# Tuning a minibinder against a BadM/Rrf2 family regulator

The target was a BadM/Rrf2 family transcriptional regulator from Eubacteriales, or possibly one domain of it.

Target sequence: MNITQESDYAIRAILIMVKNPDREILDANTISELGNIPIRFLLKLLRKLTQGGVIKSYRGVNGGYSLNKAPKDINLKIVIEVIEGPICINRCLYDKETCSAGKGDNCAIHMALYEVQSKLIKELEAINFEGLKNGAW

Starting binder: FYEIADDMLYILMNDFDDDSEEFDDMLEFLYMLKYSEESFEEFFENEENYKKFEKFKKNFPKYFGKDEELEELFKKFIKIISQ

Predicted structure:
């Protein structure tokens, strides 16, 4: 798993919405300007975030986007998975038949990598946007 | 015609999972039109904008079969521009 520029921009976009509570609905142009996010990338990210249920879109001249969950209920795991798909640090974690280290199905390397992945997921889940709003940037 | 562009943009943003550059070009065109401060005539007097419109017009019908409202919106949009 790599945290791509797209995931970075998506996290930034959500943080902008969290930090501007007086403006329940923000249009794409405003998010682009406040976050210094190129509009072409932002439109793609907003589409994915909307379809993933993290944000909600609104039609009309006063339309735009709002959070679809409270900031405490949005975490880094959720945002990254909406953008990148399921978190997986190594291809070999899903294909036991490619593990030919001579230890059968109980490969110590596979078990170690699986534990690292589980810890990574847990740490990402622990970082929510209510904490990010109030913490270091 | 801004309302029609906004409706098309909304549908494309919510109902389609397409990662092609053609799809992204259509989104960007509709976005640019939605937020343009230029008059209709000024917008289309710009040769770059007209070329983007012709590309949009060529590619958009590929999506008609996926949403019934899109074809109606497109026809209204083209009718307004042709006047």
């Amino acid at each position: 798993m790599n945290i791509t520029q797209e995931s970075d921009y998506a996290i930034r976009a959500i943080l902008i919405m969290v930090k501007n509570p007086d403006r329940e609905i923000l249009d794409a142009n405003t998010i682009s300007e406040l976050g210094n996010i190129p509009i072409r990338f932002l439109l793609k990210l907003l589409r994915k975030l909307t379809q993933g249920g993290v944000i909600k879109s609104y039609r009309g001249v006063n339309g735009g986007y709002s959070l679809n969950k409270a900031p405490k209920d949005i975490n880094l795991k959720i945002v990254i998975e909406v953008i990148e798909g399921p978190i997986c640090i190594n291809r070999c974690l899903y294909d036991k038949e490619t593990c030919s280290a001579g230890k059968g199905d109980n490969c110590a390397i596979h078990m170690a990598l699986y534990e690292v992945q589980s810890k990574l997921i847990k740490e990402l889940e622990a970082i929510n946007f209510e904490g990010l709003k109030n913490g270091a940037w | 015609f801004y309302e029609i562009a906004d409706d098309m943009l909304y549908i494309l943003m919510n109902d389609f999972d397409d990662d092609s550059e053609e799809f992204d070009d259509m989104l960007e065109f509709l976005y640019m039109l939605k937020y343009s401060e230029e008059s209709f005539e000024e917008f289309f007097e710009n040769e770059e904008n007209y070329k983007k419109f012709e590309k949009f017009k060529k590619n958009f019908p590929k999506y008609f079969g996926k949403d019934e409202e899109l074809e109606e919106l497109f026809k209204k949009f083209i009718k307004i521009i042709s006047q």

Every structure and binding outcome described here was computed rather than measured.

## Trial 1: D6A

Adding D6A to the starting binder was predicted to make binding tighter. In the binder's first helix, Asp6 had hydrogen-bonded to the backbone of target Gly60, whereas Ala6 nestled against Gly60 and Val61. Binder Lys34 also gained contacts with both, though binder Phe16 lost a backbone hydrogen bond to target Arg47. A small, uncharged side chain probably suited this target loop. The variant became the parent.

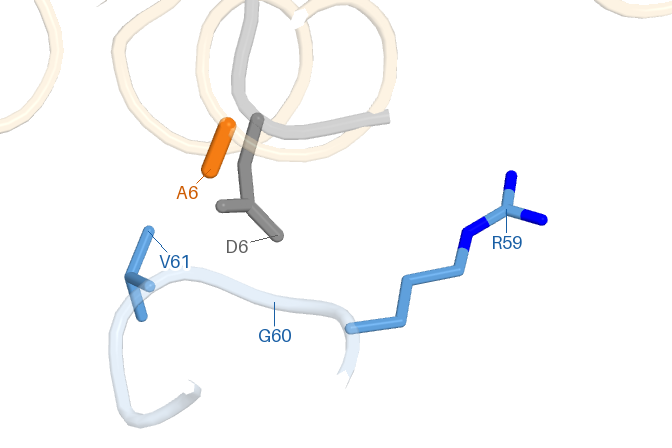
D6A beside target Arg59, Gly60 and Val61, with the old side chain gray, the new one orange and the target blue. These views use one predicted model apiece and draw its polar contacts as dashes; the description keeps to bonds found in a majority of the models.

## Trial 2: D17N, E28L, Y31H

Swapped into the parent, D17N, E28L and Y31H boosted predicted binding. In a binder loop, Asn17 replaced a salt bridge to target Arg47 with a hydrogen bond. In the second helix, Leu28 traded a salt bridge to target Arg40 for packing against Arg40 and Leu43, while His31 kept the tyrosine's hydrogen bond to target Asn29 and its contacts with Ile39 and Leu43. Extra nonpolar contact may have helped, but no change was tested alone. All three were carried forward.

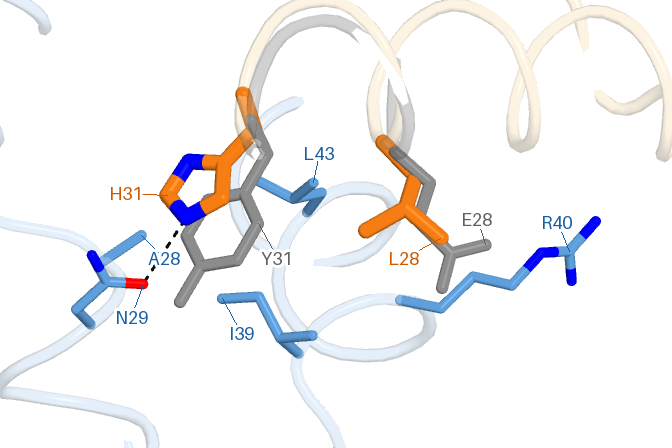
Y31H and E28L with target Ala28, Asn29, Ile39, Arg40 and Leu43.

## Trial 3: A6S, E21D, Y35M

After A6S, E21D and Y35M, the computed affinity was about the same. Ser6 hydrogen-bonded to the backbone of target Gly60 but lost Val61. In the second helix, Asp21 kept the glutamate's bonds to target Arg40, and Met35 settled against target Asp27 and Asn29, which the tyrosine had only grazed. Gains and losses may have cancelled. The parent stayed.

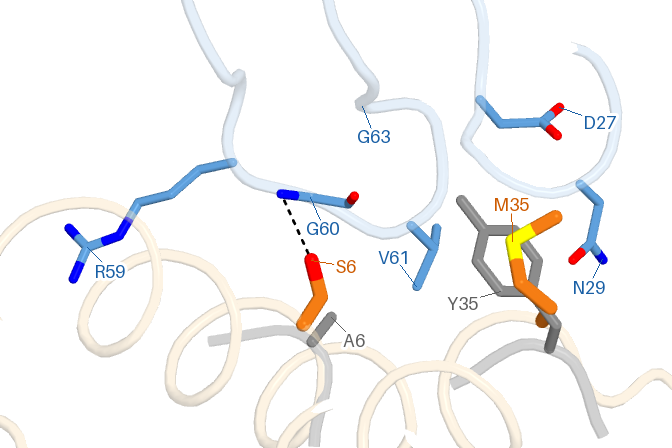
A6S and Y35M with target Asp27, Asn29, Gly60 and Val61.

## Trial 4: F53L

Adding F53L made little difference to predicted binding. Neither side chain at this position in the binder's fourth helix engaged the target consistently. The change was not kept.

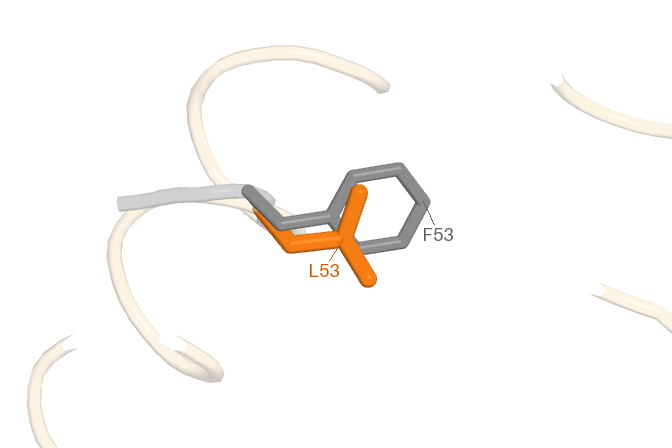
F53L, with no target residue near enough to show.

## Trial 5: E21D

Swapped in alone, E21D left modelled binding essentially unaltered. The shorter Asp21 lost the salt bridge to target Arg40 here but retained the backbone hydrogen bond, suggesting that this bridge contributed little. The parent stayed.

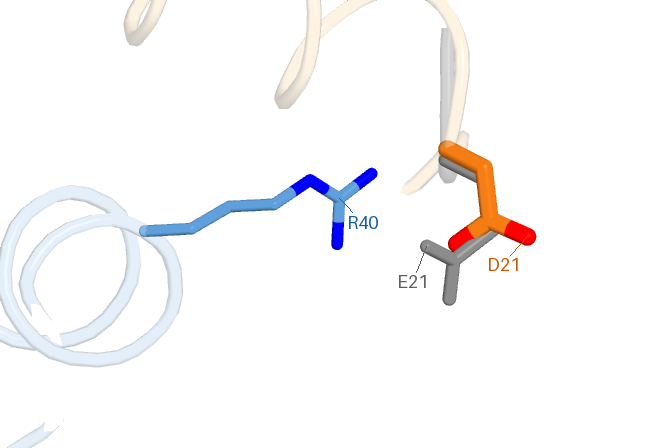
E21D beside target Arg40.

## Trial 6: F1M, E21D, Y35M

After F1M, E21D and Y35M, the predicted affinity was much higher. Position 1, at the binder's tip, had no lasting target contact before or after. Asp21 again kept only its backbone bond to target Arg40, and the flexible Met35 again lay against target Asp27 and Asn29.

Similar contacts had brought no gain in trial 3, which had Phe1 and Ser6, so they did not explain the size of this one. All three changes entered the parent.

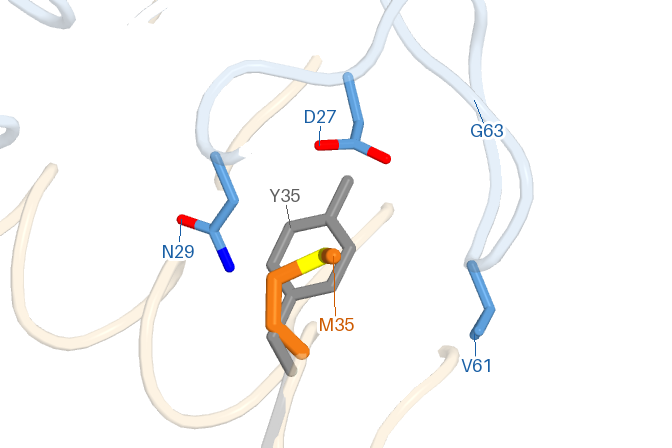
Y35M with target Asp27, Asn29, Val61 and Gly63.

## Trial 7: E3F, Y10N, L27H

Adding E3F, Y10N and L27H was expected to make binding much weaker. In the parent, Glu3 had touched target Val61, Tyr10 had lain along target Ser57, Tyr58 and Arg59, and Leu27 had met target Leu43. The variant could not be placed reliably on the target. Replacing a broad ring and a leucine with polar residues plausibly cost packing. The set was discarded.

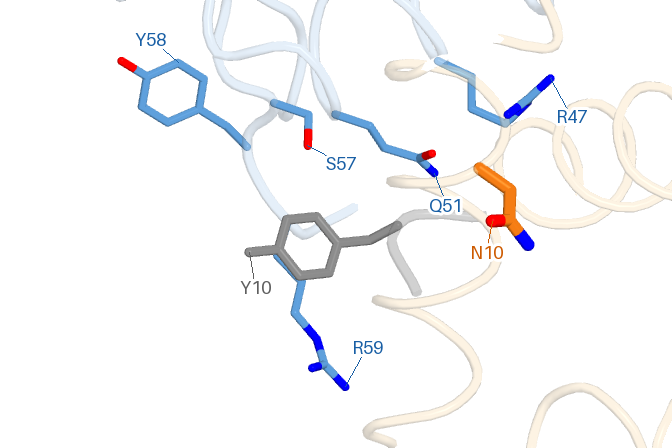
Y10N overlaid on the parent's pose, near target Ser57, Tyr58 and Arg59.

## Trial 8: D7G, D15N, D24S

Swapped into the parent, D7G, D15N and D24S severely impaired predicted binding. Binder Asp7 had formed a salt bridge with target Arg59, Asp15 had brushed target Gln51, and Asp24 had rested against target Lys44. None of the replacements held a contact. Removing negative charge opposite a basic surface probably hurt, and glycine may have loosened the first helix. None was kept.

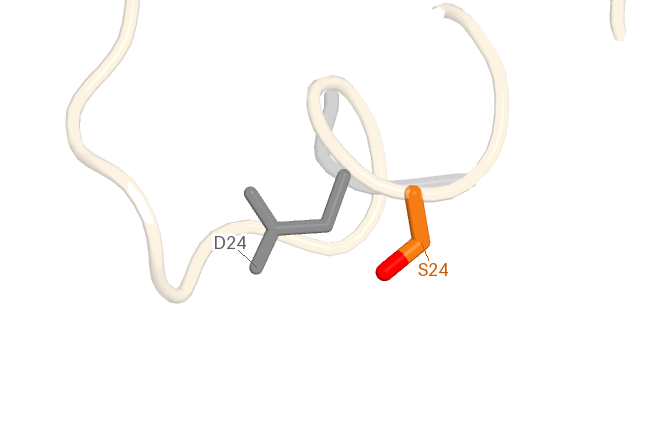
D24S with the parent overlaid on the new pose and no target residue near enough to show.

## Trial 9: Y2W, Y10M, M13Y

After Y2W, Y10M and M13Y, the computed affinity was far lower. Binder Tyr2 had only skimmed target Val61, but Tyr10 had covered target residues 57 to 59, and Met13 had fitted among target Leu46, Arg47 and Tyr65. No trustworthy complex emerged. Losing the ring at 10 or crowding position 13 could have been responsible. The parent stayed.

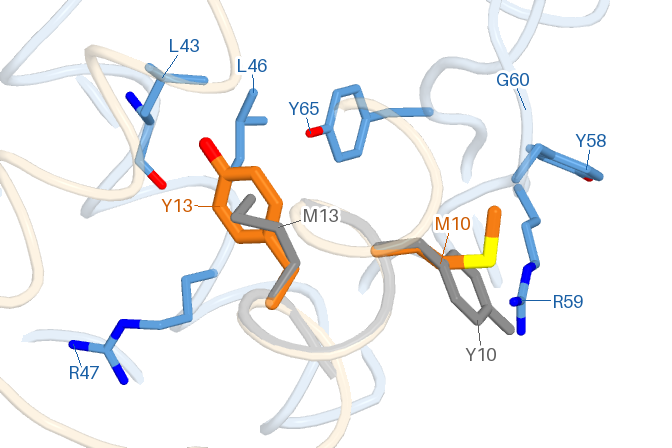
M13Y and Y10M overlaid on the parent's pose, near target Leu46, Arg47, Tyr58, Arg59 and Tyr65.

## Trial 10: N14R, K34R, E69Q

Adding N14R, K34R and E69Q was predicted to make binding weaker. Binder Asn14 had hydrogen-bonded to target Ser57, whereas Arg14 put positive charge near target Arg59. In the fifth helix, Gln69 lost the glutamate's salt bridge to that same arginine. Binder Arg34 gained backbone hydrogen bonds to target Gly60 and Val61, apparently too little to offset the less favorable charges. The set was dropped.

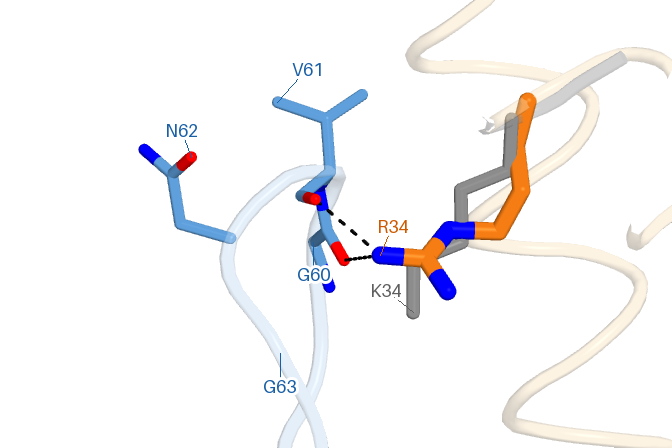
K34R beside target Gly60, Val61, Asn62 and Gly63.

## Trial 11: F16M

Swapped in alone, F16M sharply impaired modelled binding. In the loop after the binder's first helix, Phe16 had hydrogen-bonded through its backbone to target Gln51. Met16 lost that bond and only brushed target Arg47, while binder Met35 lost target Asp27. Since methionine offers the same backbone, the ring may have mattered by supporting the binder's local shape. Phe16 was retained.

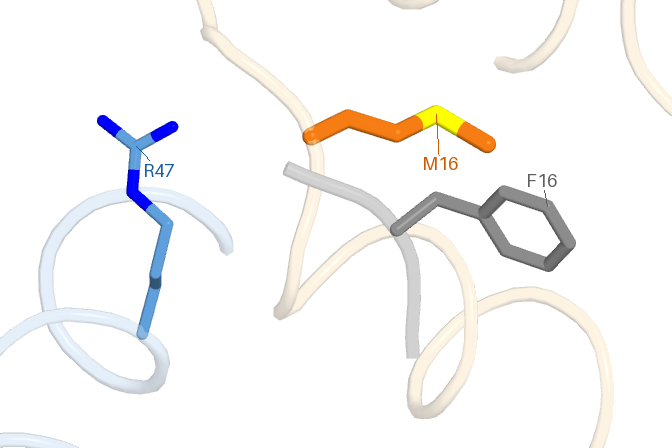
F16M near target Arg47, with the parent overlaid on the new pose.

## Trial 12: D25P, L27V, K34P

After D25P, L27V and K34P, the expected affinity was much lower. In the parent's second helix, Asp25 had paired with target Arg40, Leu27 had touched target Leu43, and Lys34 had leaned on target Val61. The variant's placement was uncertain. Proline cannot donate a backbone hydrogen bond, so two of them probably disrupted this helix. The parent stayed.

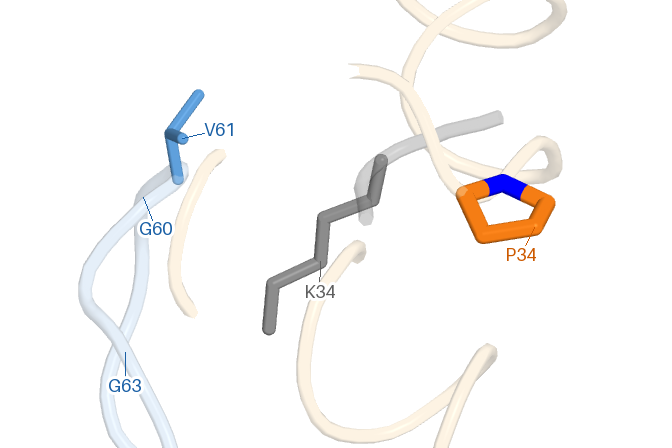
K34P overlaid on the parent's pose, near target Gly60, Val61 and Gly63.

## Trial 13: D7Q, M13Q, F16L

Adding D7Q, M13Q and F16L was predicted to make binding far weaker. Binder Gln7 lost the salt bridge to target Arg59. Gln13 gained hydrogen bonds to target Tyr65 and the Leu43 backbone but gave up the methionine's contact with Leu46. Leu16 preserved the backbone bond to target Gln51. The lost charge, nonpolar packing and ring could each have contributed. All three were rejected.

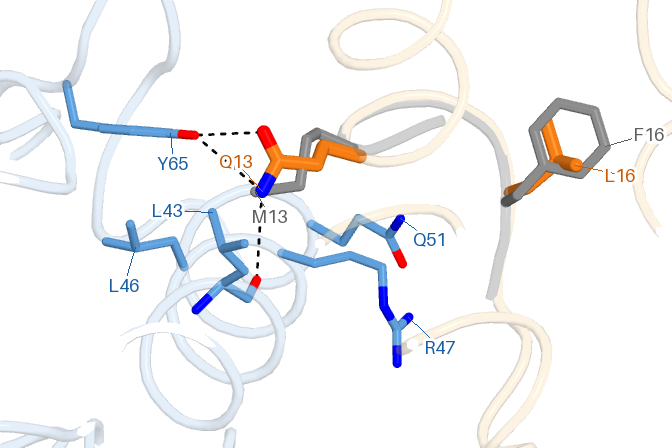
M13Q and F16L with target Leu43, Leu46, Arg47, Gln51 and Tyr65.

## Trial 14: A6R, F16S, L27F

Swapped into the parent, A6R, F16S and L27F greatly impaired computed binding, and no dependable binding geometry was found. Arginine brought bulk and positive charge to the spot where Ala6 had met target Gly60 and Val61, next to Arg59. Serine removed the binder's Phe16 ring, and phenylalanine enlarged the side chain facing target Leu43. Any of these might have hurt. The parent stayed.

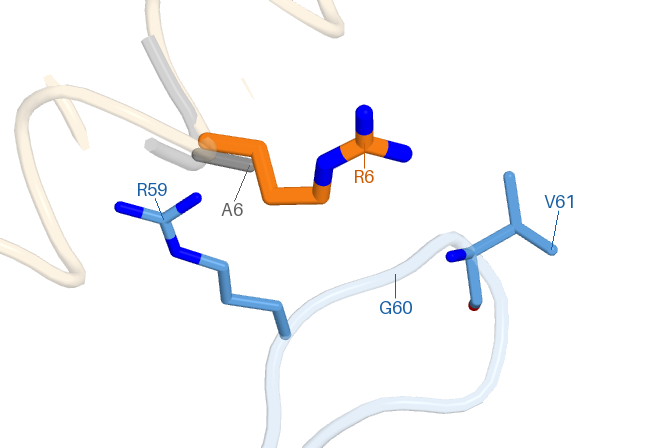
A6R near target Arg59, Gly60 and Val61.

## Trial 15: Y10F, H31Y, K76E

After Y10F, H31Y and K76E, the predicted affinity was lower. Binder Phe10 kept the tyrosine's contacts, and position 76 stayed clear of the target. Tyr31 still met target Ala28, Ile39 and Leu43 but hydrogen-bonded to the backbone of Asn29. Binder Leu27 lost target Leu43 and Met35 lost target Asp27, perhaps because the larger ring shifted their helix. The set was not kept.

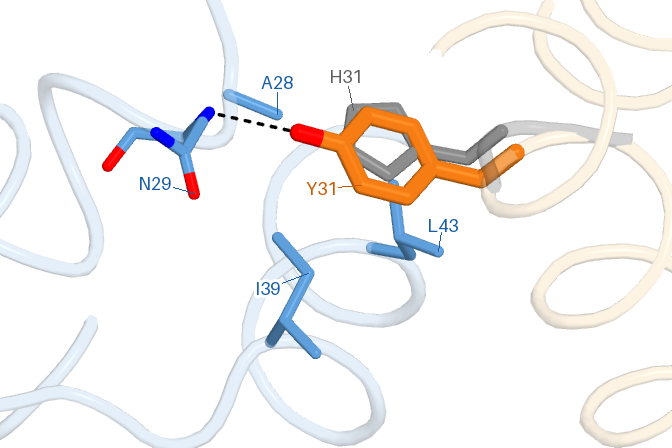
H31Y with target Ala28, Asn29, Ile39 and Leu43.

## Trial 16: K55A

Adding K55A was expected to leave binding about the same. Neither lysine nor alanine at this site in the binder's fourth helix had a persistent target contact. The parent stayed.

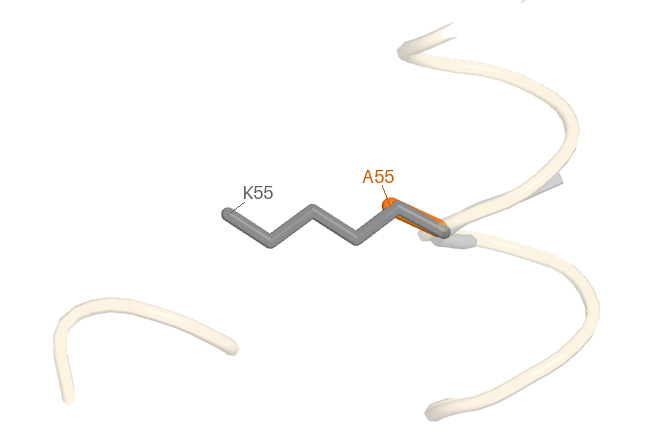
K55A, with no target residue near enough to show.

## Trial 17: Y10F, F23Y, L27I

Swapped into the parent, Y10F, F23Y and L27I impaired predicted binding. Each kept its target partners: Phe10 along residues 57 to 59, Tyr23 against Arg47 and Ile27 against Leu43. Binder Asp24 gained a salt bridge to target Arg47 as Asn17 lost its hydrogen bond there. These contacts did not clearly explain the decline. Y10F also featured in trial 15, hinting that the hydroxyl mattered, but it was never isolated. The set was dropped.

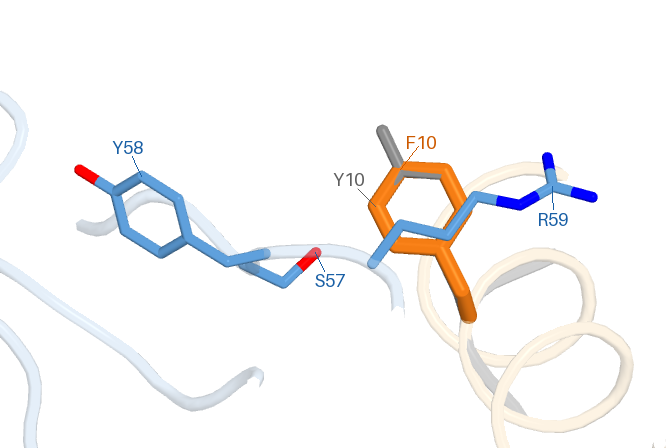
Y10F beside target Ser57, Tyr58 and Arg59.

## The resulting design

The best design came from trial 6 and carried F1M, D6A, D17N, E21D, E28L, Y31H and Y35M. Its interface was modelled with confidence, and it was predicted to bind far better than the starting binder.

Final binder: MYEIAADMLYILMNDFNDDSDEFDDMLLFLHMLKMSEESFEEFFENEENYKKFEKFKKNFPKYFGKDEELEELFKKFIKIISQ

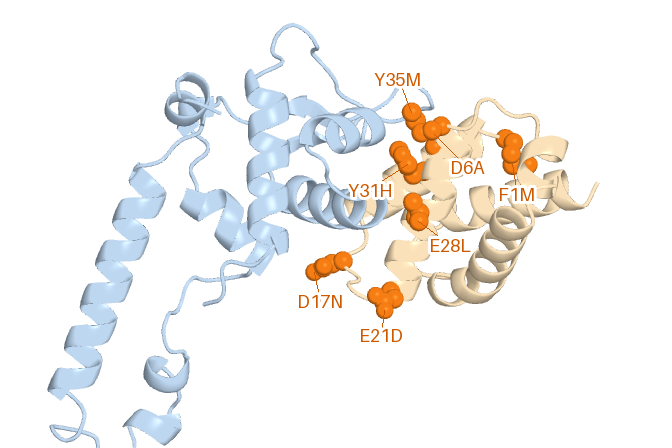
The final complex, with the target pale blue, the binder pale orange and the changed side chains as orange spheres.

## What the target wants

In the binder's first helix, the predictions favored a small Ala6 against target Gly60 and Val61, Tyr10 along target residues 57 to 59, a neutral Asn14 at target Ser57, and a flexible, nonpolar Met13 by target Leu46 and Tyr65. They favored keeping the aromatic Phe16 in the following loop.

In the second helix, the preferred design placed Leu27, Leu28 and His31 around target Leu43, Phe23 against target Arg47, and Met35 by target Asp27 and Asn29. Acidic residues complemented the target's arginines: Asp7 and Glu69 at Arg59, Asp19 at Arg47, and Asp25 at Arg40. Salt bridges from binder positions 17, 21 and 28 appeared dispensable.

The predictions argued against positive charge near target Arg59, stripping the binder's acidic face, proline or glycine within the contacting helices, and replacing Phe16. Apart from Ala6 and Phe16, these preferences rested largely on grouped changes and modelled contacts, so they were less certain for any single position.